# Mutations at the interface of a nanobody with a DUF3887 protein

The nanobody covered a surface formed mainly by β-strands on the DUF3887 domain-containing protein of Synechococcus elongatus. Hydrophobic side chains lay alongside acidic ones there, and loop and helical residues completed the site. All structures and binding outcomes described here were predicted computationally, not measured.

Target sequence: MQTNTGQFRLRLLFNQQEQVVGYDLPDFVEPPEAVARNFVQALPKNQSLKARALLSPLLKTELFPQQVEQRWTTLQQRTGPFQQIVNVRNAGTEAGITLLLVEVRFRNADDSLFISLDGDNRITNVDFPENPRPN

Starting nanobody: QVQLVESGGGLVQAGGSLRLSCGASGTISRTFFTGWYRQASGKQRELVASIPGEIGTYYADSVKGRFTISRDNAKNTVYLQMNSLKPEDTAVYYCKATLFEDGKIHDYWGQGTQVTVSS

Here is the predicted structure of the unmutated complex.
Amino acid sequence: MQTNTGQFRLRLLFNQQEQVVGYDLPDFVEPPEAVARNFVQALPKNQSLKARALLSPLLKTELFPQQVEQRWTTLQQRTGPFQQIVNVRNAGTEAGITLLLVEVRFRNADDSLFISLDGDNRITNVDFPENPRPN
Amino acid sequence: QVQLVESGGGLVQAGGSLRLSCGASGTISRTFFTGWYRQASGKQRELVASIPGEIGTYYADSVKGRFTISRDNAKNTVYLQMNSLKPEDTAVYYCKATLFEDGKIHDYWGQGTQVTVSS
């Protein structure tokens, strides 16, 4: 377990008199970089359910796994196949939205996917490069 | 250098509409966040709407259903259509763009455009 890179949120359970009667086990919250990495790693492995599990509830209603797979396939028509993730960088947070840059090496190009996370570290946007840089 | 210029502000009566434009000039790199903020006199600047990618638009609760953000990539312009305006919408509206340039993230702000909604 990556305790030095993870976060927990403890939830308390209350009865009708607002007295604490228990607690929910902490949700282990992956650090933002790991969420972005896990999402991009799921794409070449065709793990659509794993990728979808990382999306915010709002984005799930707007972006289905098939649409992500289509965009991923379209990108690779220009770049060649995925080879590896080179780096993941946290570019900062604006208005509760954190931007992660996932640098990917493809056979014929390098470029970054931009992954935006909300305050619960769920993906609220995925932006694929339109003009990948040849390598 | 990128410059952002807002336009379309002005005085309008309650219930009216305005469309704000945020045009970008200069060398435009990959944009990963564009948003409209507003700041009423004596208050903190707040995010009103954003369009960080092809999908995933955001709206503050106070403007949902009334404001629509959109983008015209051919013109490097982002719009904020503001309908059913209320006096509470009176503020200076700023556009912000965050670009990836030369391996770094850079924020750019416009100078702002005043929107005044009379009762």
């Amino acid at each position: 377990m990556q305790t030095n890179t993870g976060q927990f949120r403890l939830r308390l359970l209350f009865n009708q008199q607002e007295q604490v009667v228990g607690y929910d086990l902490p949700d282990f919250v992956e650090p933002p970089e790991a969420v972005a990495r896990n999402f991009v790693q799921a794409l070449p492995k065709n793990q659509s359910l794993k990728a979808r599990a990382l999306l915010s509830p709002l984005l799930k209603t707007e972006l289905f796994p098939q649409q992500v797979e289509q965009r991923w396939t379209t990108l690779q028509q220009r770049t060649g196949p995925f080879q590896q993730i080179v780096n993941v960088r946290n570019a900062g947070t604006e208005a509760g939205i954190t931007l992660l840059l996932v640098e990917v090496r493809f056979r014929n190009a390098d470029d970054s996917l931009f992954i935006s996370l909300d305050g619960d570290n769920r993906i609220t946007n995925v932006d694929f490069p339109e003009n990948p840089r040849p390598n | 250098q990128v410059q952002l210029v807002e336009s379309g502000g002005g005085l309008v009566q309650a219930g009216g509409s305005l469309r704000l434009s945020c045009g970008a000039s200069g060398t435009i790199s990959r944009t990963f966040f564009t948003g409209w903020y507003r700041q009423a006199s004596g208050k903190q600047r707040e995010l009103v709407a954003s369009i960080p990618g092809e999908i995933g638009t955001y709206y503050a609760d106070s403007v949902k259903g009334r404001f629509t953000i959109s983008r015209d990539n051919a013109k490097n312009t982002v719009y904020l259509q503001m309908n059913s305006l209320k006096p509470e919408d009176t503020a200076v509206y700023y556009c912000k763009a965050t670009l990836f340039e030369d391996g770094k993230i850079h924020d750019y702000w416009g100078q702002g455009t005043q929107v005044t909604v009379s009762s």

Residues are numbered sequentially along each chain, not by an antibody scheme. Each design was compared with its parent, the best design up to that point.

## Design 1: P52N, I55S and K96H

In the starting binder, CDR2 residue P52 rested on target N125 and I55 on target L59 and L63, while K96 in CDR3 formed a salt bridge with target E94. The computed effect of P52N, I55S and K96H on binding was negative. The variant could not be placed reliably on the target. Lost hydrophobic surface and lost charge may both have contributed.

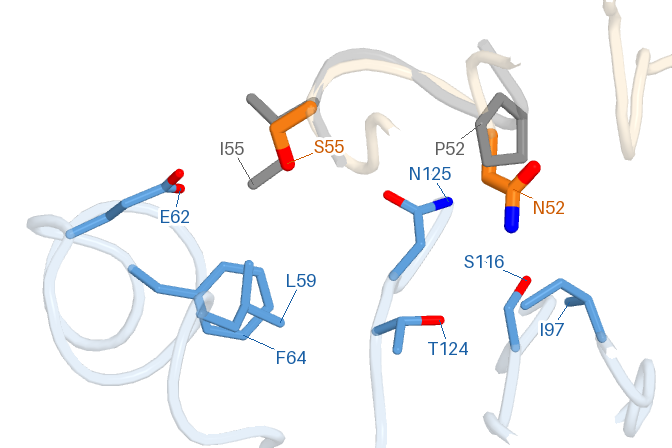
Binder mutations I55S and P52N are shown near target L59, E62 and N125, with old side chains gray, new ones orange and target residues blue. Each close-up shows one of several predicted models, with close polar atoms joined by dashes; the discussion ignores those that don't recur across predictions.

## Design 2: F33W

F33W enlarged a CDR1 ring that lay against target E94. Predicted binding decreased relative to the parent. No dependable complex emerged, so a poor fit of the bulkier indole remained only a possible explanation.

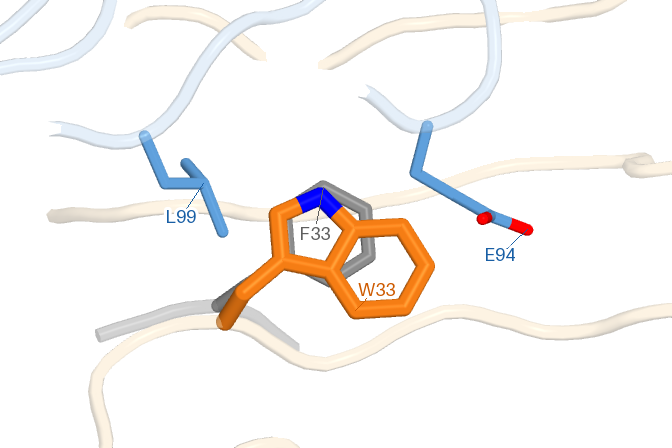
Binder mutation F33W is shown with target E94 and L99.

## Design 3: P52V

P52V replaced the CDR2 proline that contacted target N125. Modelled binding strength was higher than for the parent. Valine kept that contact and also reached target I97, suggesting that its branched, nonpolar side chain suited the hydrophobic strand surface. This design became the parent.

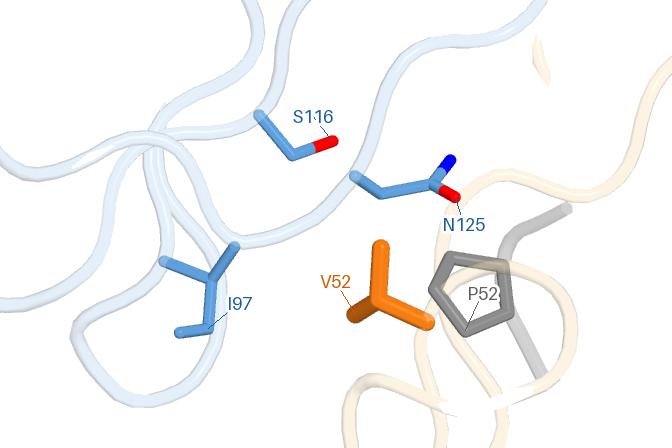
Binder mutation P52V is shown with target I97, S116 and N125.

## Design 4: F32L, F33Y and I105T

In CDR1, F32 lay on target I97, T98 and L99, and F33 on target E94 and A95; in CDR3, I105 grazed target A91 and L99. After F32L, F33Y and I105T, binding was predicted to be worse than the parent's.

L32 met target F114 instead, Y33 kept only target E94, T105 reached target L101, and binder V52 gained target S116. The smaller residue at position 32 may have left hydrophobic surface uncovered, although its effect was not isolated.

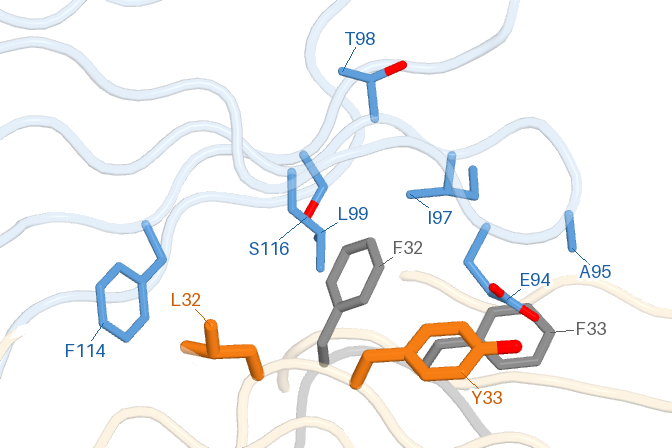
Binder mutations F32L and F33Y are shown with target E94, A95, I97, L99 and F114.

## Design 5: F33Y, G53H and E54D

Binder F33 contacted target E94 and A95, whereas G53 and E54 in CDR2 only brushed target N125. Together, F33Y, G53H and E54D were computed to be strongly negative for binding. The binding geometry was uncertain, and the loss could not be assigned to any one mutation.

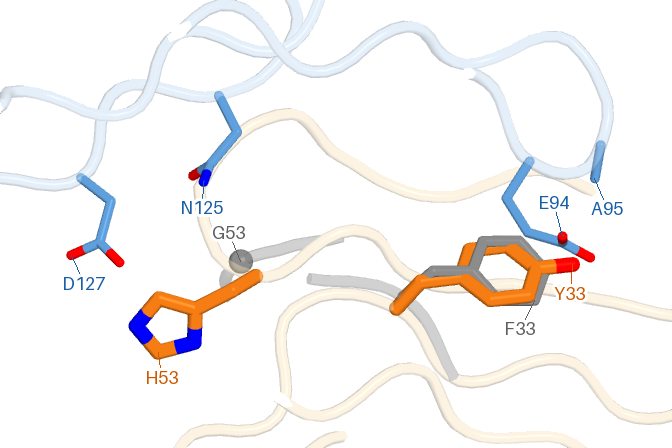
Binder mutations F33Y and G53H are overlaid on the parent's pose near target E94, A95, N125 and D127.

## Design 6: G53N, K96Q and F100L

Binder G53 bordered target N125, K96 paired with target E94, and F100 in CDR3 rested on target L101 and F114. With G53N, K96Q and F100L, predicted binding fell sharply. No reliable placement was obtained. Glutamine cannot form a salt bridge and leucine lacks an aromatic face, but replacing the glycine could also have been responsible.

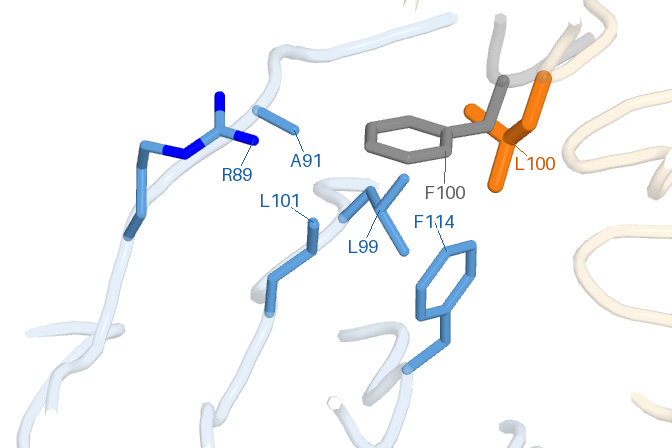
Binder mutation F100L is overlaid on the parent's pose near target L99, L101 and F114.

## Design 7: G53S

G53S added a small polar side chain where the binder had only marginal contact with target N125. Expected binding strength was far below the parent's. The complex was too uncertain to interpret. Because even serine was costly, CDR2 may depend on a backbone conformation that glycine adopts more readily than other residues.

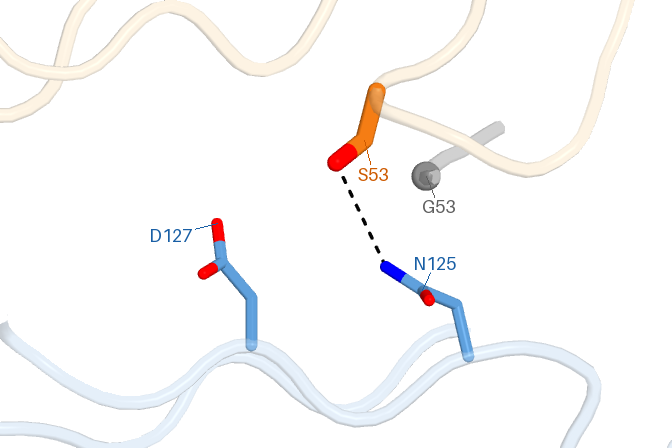
Binder mutation G53S is shown with target N125 and D127.

## Design 8: F32W, G103Y and K104E

Binder F32 covered target I97, T98 and L99. In CDR3, G103 skimmed target R89 and K104 had no persistent partner. After F32W, G103Y and K104E, predicted binding was far better than the parent's.

W32 kept the phenylalanine's contacts, extended to target E94 and F114, and formed a hydrogen bond with target S116. An indole offers both a broad face and an NH donor, which plausibly suited this mixed surface. Y103 made a backbone hydrogen bond to target R89 and lay against target R133, while E104 touched target R89 only lightly. Binder I105 also settled onto target L99. The contributions were not separated, and all three mutations were carried forward with P52V.

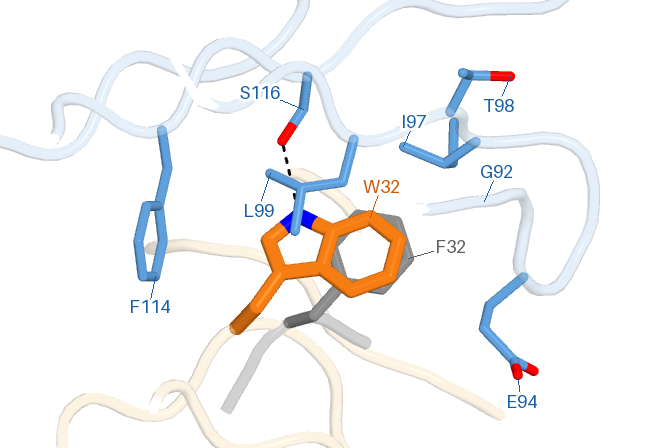
Binder mutation F32W is shown with target E94, I97, T98, L99, F114 and S116.

## Design 9: F100I

F100I removed the CDR3 ring that contacted target L101, S112 and F114 in the new parent. The computed effect on binding was strongly negative.

I100 met target L99 and F114, while binder Y103 gained target S112 and I105 gained target A91. However, R30 in CDR1 lost its salt bridge to target D111 and its hydrogen bonds to the backbone of target S112 and D127. The phenyl ring may therefore have supported the polar contacts of a neighbouring loop.

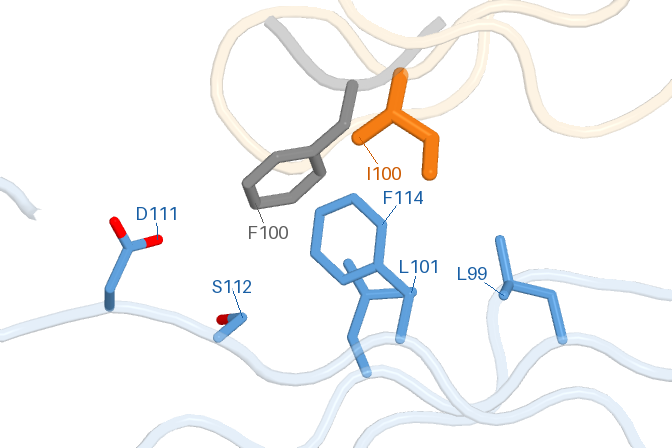
Binder mutation F100I is shown with target L99, L101, D111, S112 and F114.

## Design 10: I55F

I55F enlarged the CDR2 residue lying against the target's helical residues L58 and E62. Predicted binding was essentially unchanged. F55 contacted target L59 and E62, and binder E54 gained a salt bridge with target R71. Trading one leucine for another apparently offered little, even with the added charge pair, and the parent was retained.

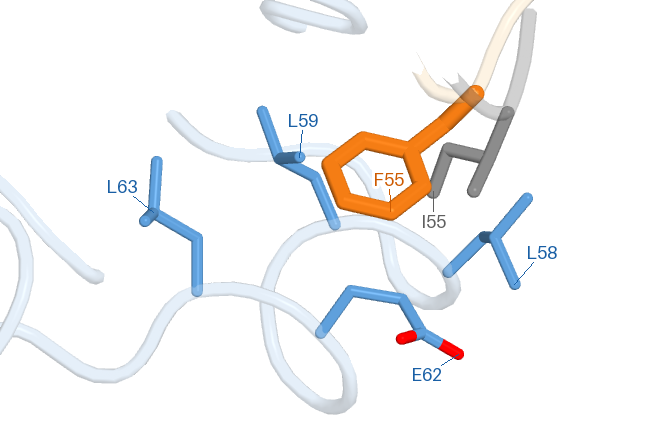
Binder mutation I55F is shown with target L58, L59, E62 and L63.

## Design 11: R30K, I55F and I105P

Binder R30 formed salt bridges with target D111 and D127, hydrogen-bonded to the target backbone, and lay on target F114 and P129. I55 contacted target L58 and E62, and I105 target L99. With R30K, I55F and I105P, modelled binding strength was lower than for the parent.

K30 retained target F114 and the D127 salt bridge, but lost the D111 bridge and the backbone bonds. F55 met target L59, E62 and L63, and P105 just reached target A91. Binder W32 lost target F114, and F100 shifted from target L101 and S112 to A91 and L99. Either the reduced polar network or this repacking could have mattered.

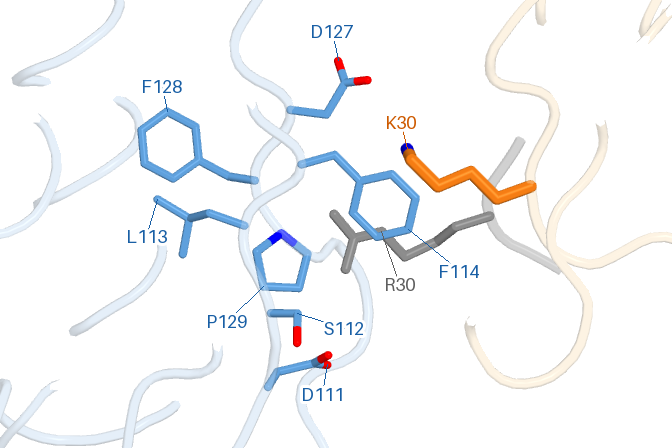
Binder mutation R30K is shown with target D111, S112, F114, D127 and P129.

## Design 12: R30K

R30K alone replaced the arginine linking target D111, S112 and D127. Binding was predicted to be far worse than the parent's. Lysine engaged only target D127, and binder F100 lost target S112. Positive charge was apparently insufficient, probably because arginine's guanidinium group can bridge more acceptors than lysine's amine. The contacts did not clearly explain why the loss was milder in design 11.

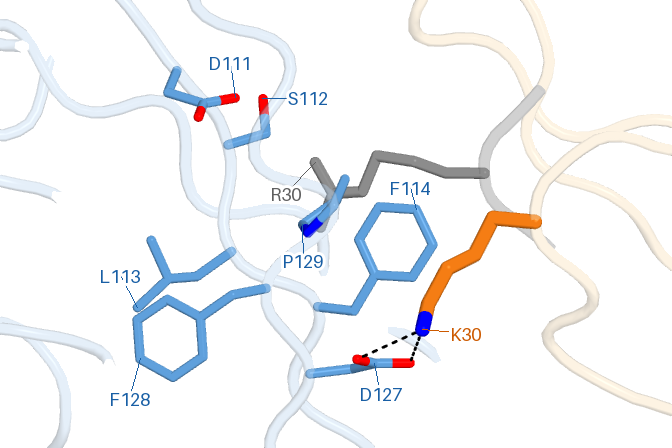
Binder mutation R30K is shown beside target D111, S112, F114 and D127.

## Design 13: S50G, Y103V and I105S

In CDR2, S50 grazed target A95; in CDR3, Y103 engaged target R89 and R133, and I105 target L99. The combination of S50G, Y103V and I105S was computed to be strongly unfavourable for binding.

G50 and S105 made no lasting contact. V103 kept the backbone bond to target R89 but exchanged target R133 for L101 and E103. Among other shifts, binder F33, V52 and I55 lost target A95, N125 and E62, respectively. Smaller CDR3 side chains may have changed how the binder sat, although no mutation was tested alone.

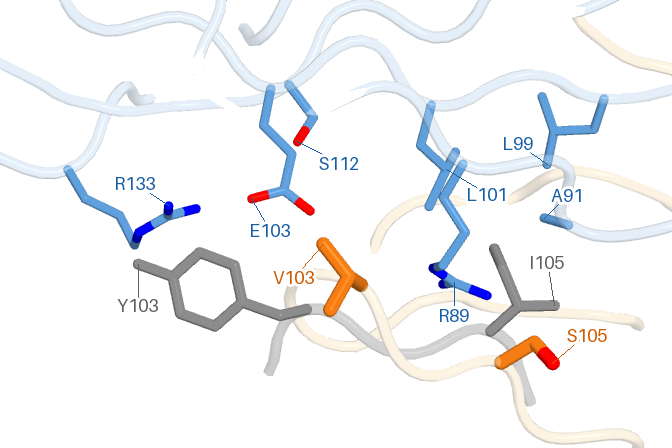
Binder mutations Y103V and I105S are shown with target R89, L99, L101, E103 and R133.

## Design 14: G53M, I55F and F100H

Binder G53 lay beside target N125, I55 on target L58 and E62, and F100 on target L101, S112 and F114. G53M, I55F and F100H produced a large decrease in predicted binding.

M53 spread over target F114, I115, S116 and N125, F55 moved to target N125, and H100 kept target L101 and F114. Binder W32 lost its hydrogen bond to target S116, and F33 and V52 also lost contacts. The methionine may have displaced more useful interactions, though the other mutations could have contributed.

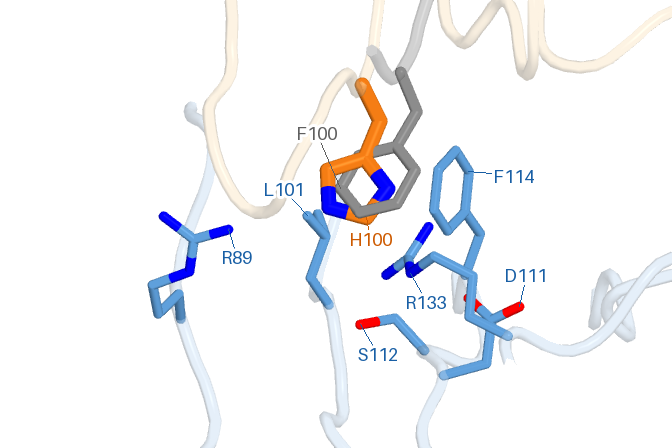
Binder mutation F100H is shown with target L101, S112 and F114.

## Design 15: K96R

K96R enlarged the CDR3 side chain that formed a salt bridge with target E94. Expected binding strength was much lower than for the parent.

The bridge persisted, but binder F33, V52 and I55 lost target A95, N125 and E62, respectively. V52 instead met target I97, and binder Y58 met target A95. Accommodating the larger charged group may have shifted the binder on the target.

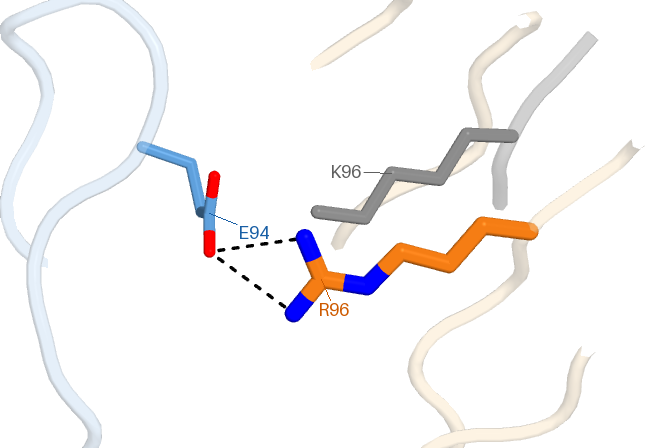
Binder mutation K96R is shown with target E94.

## The nanobody with F32W, P52V, G103Y and K104E

Design 8 was the best overall. Its predicted binding was far better than that of the starting nanobody, and its interface was modelled with confidence.

Final sequence: QVQLVESGGGLVQAGGSLRLSCGASGTISRTWFTGWYRQASGKQRELVASIVGEIGTYYADSVKGRFTISRDNAKNTVYLQMNSLKPEDTAVYYCKATLFEDYEIHDYWGQGTQVTVSS

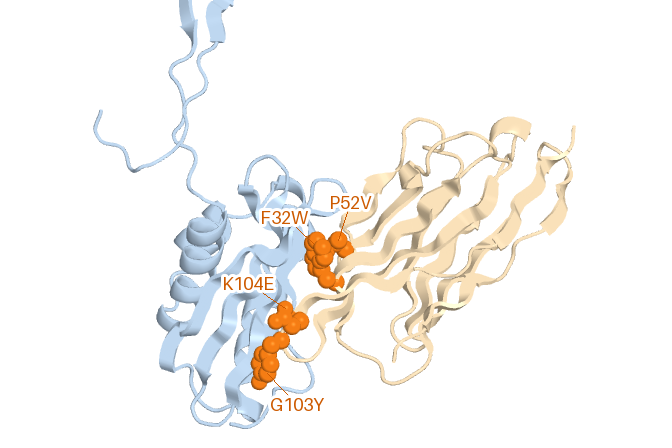
The whole final complex is shown with the target pale blue, the binder pale orange and side chains that differ from the start as orange spheres.

## What the predictions favoured

The predictions favoured aromatic binder residues over the target's hydrophobic strands: tryptophan at 32 across target I97, L99 and F114, with a hydrogen bond to S116, and phenylalanine at 100 on target L101 and F114. Tyrosine at 103 added contact with target R133, although W32, Y103 and E104 were supported only as a set. Valine was preferred to proline at binder position 52, while 55 accepted isoleucine or phenylalanine.

The acidic target residues called for particular basic side chains: arginine at binder position 30 for target D111 and D127, and lysine at 96 for target E94. Exchanging arginine and lysine at either site greatly reduced predicted binding, despite preserving charge. The predictions also argued against adding a side chain at binder G53, enlarging F33 or making F100 aliphatic. Replacements of binder I105 fared poorly too, but were seen only alongside other mutations.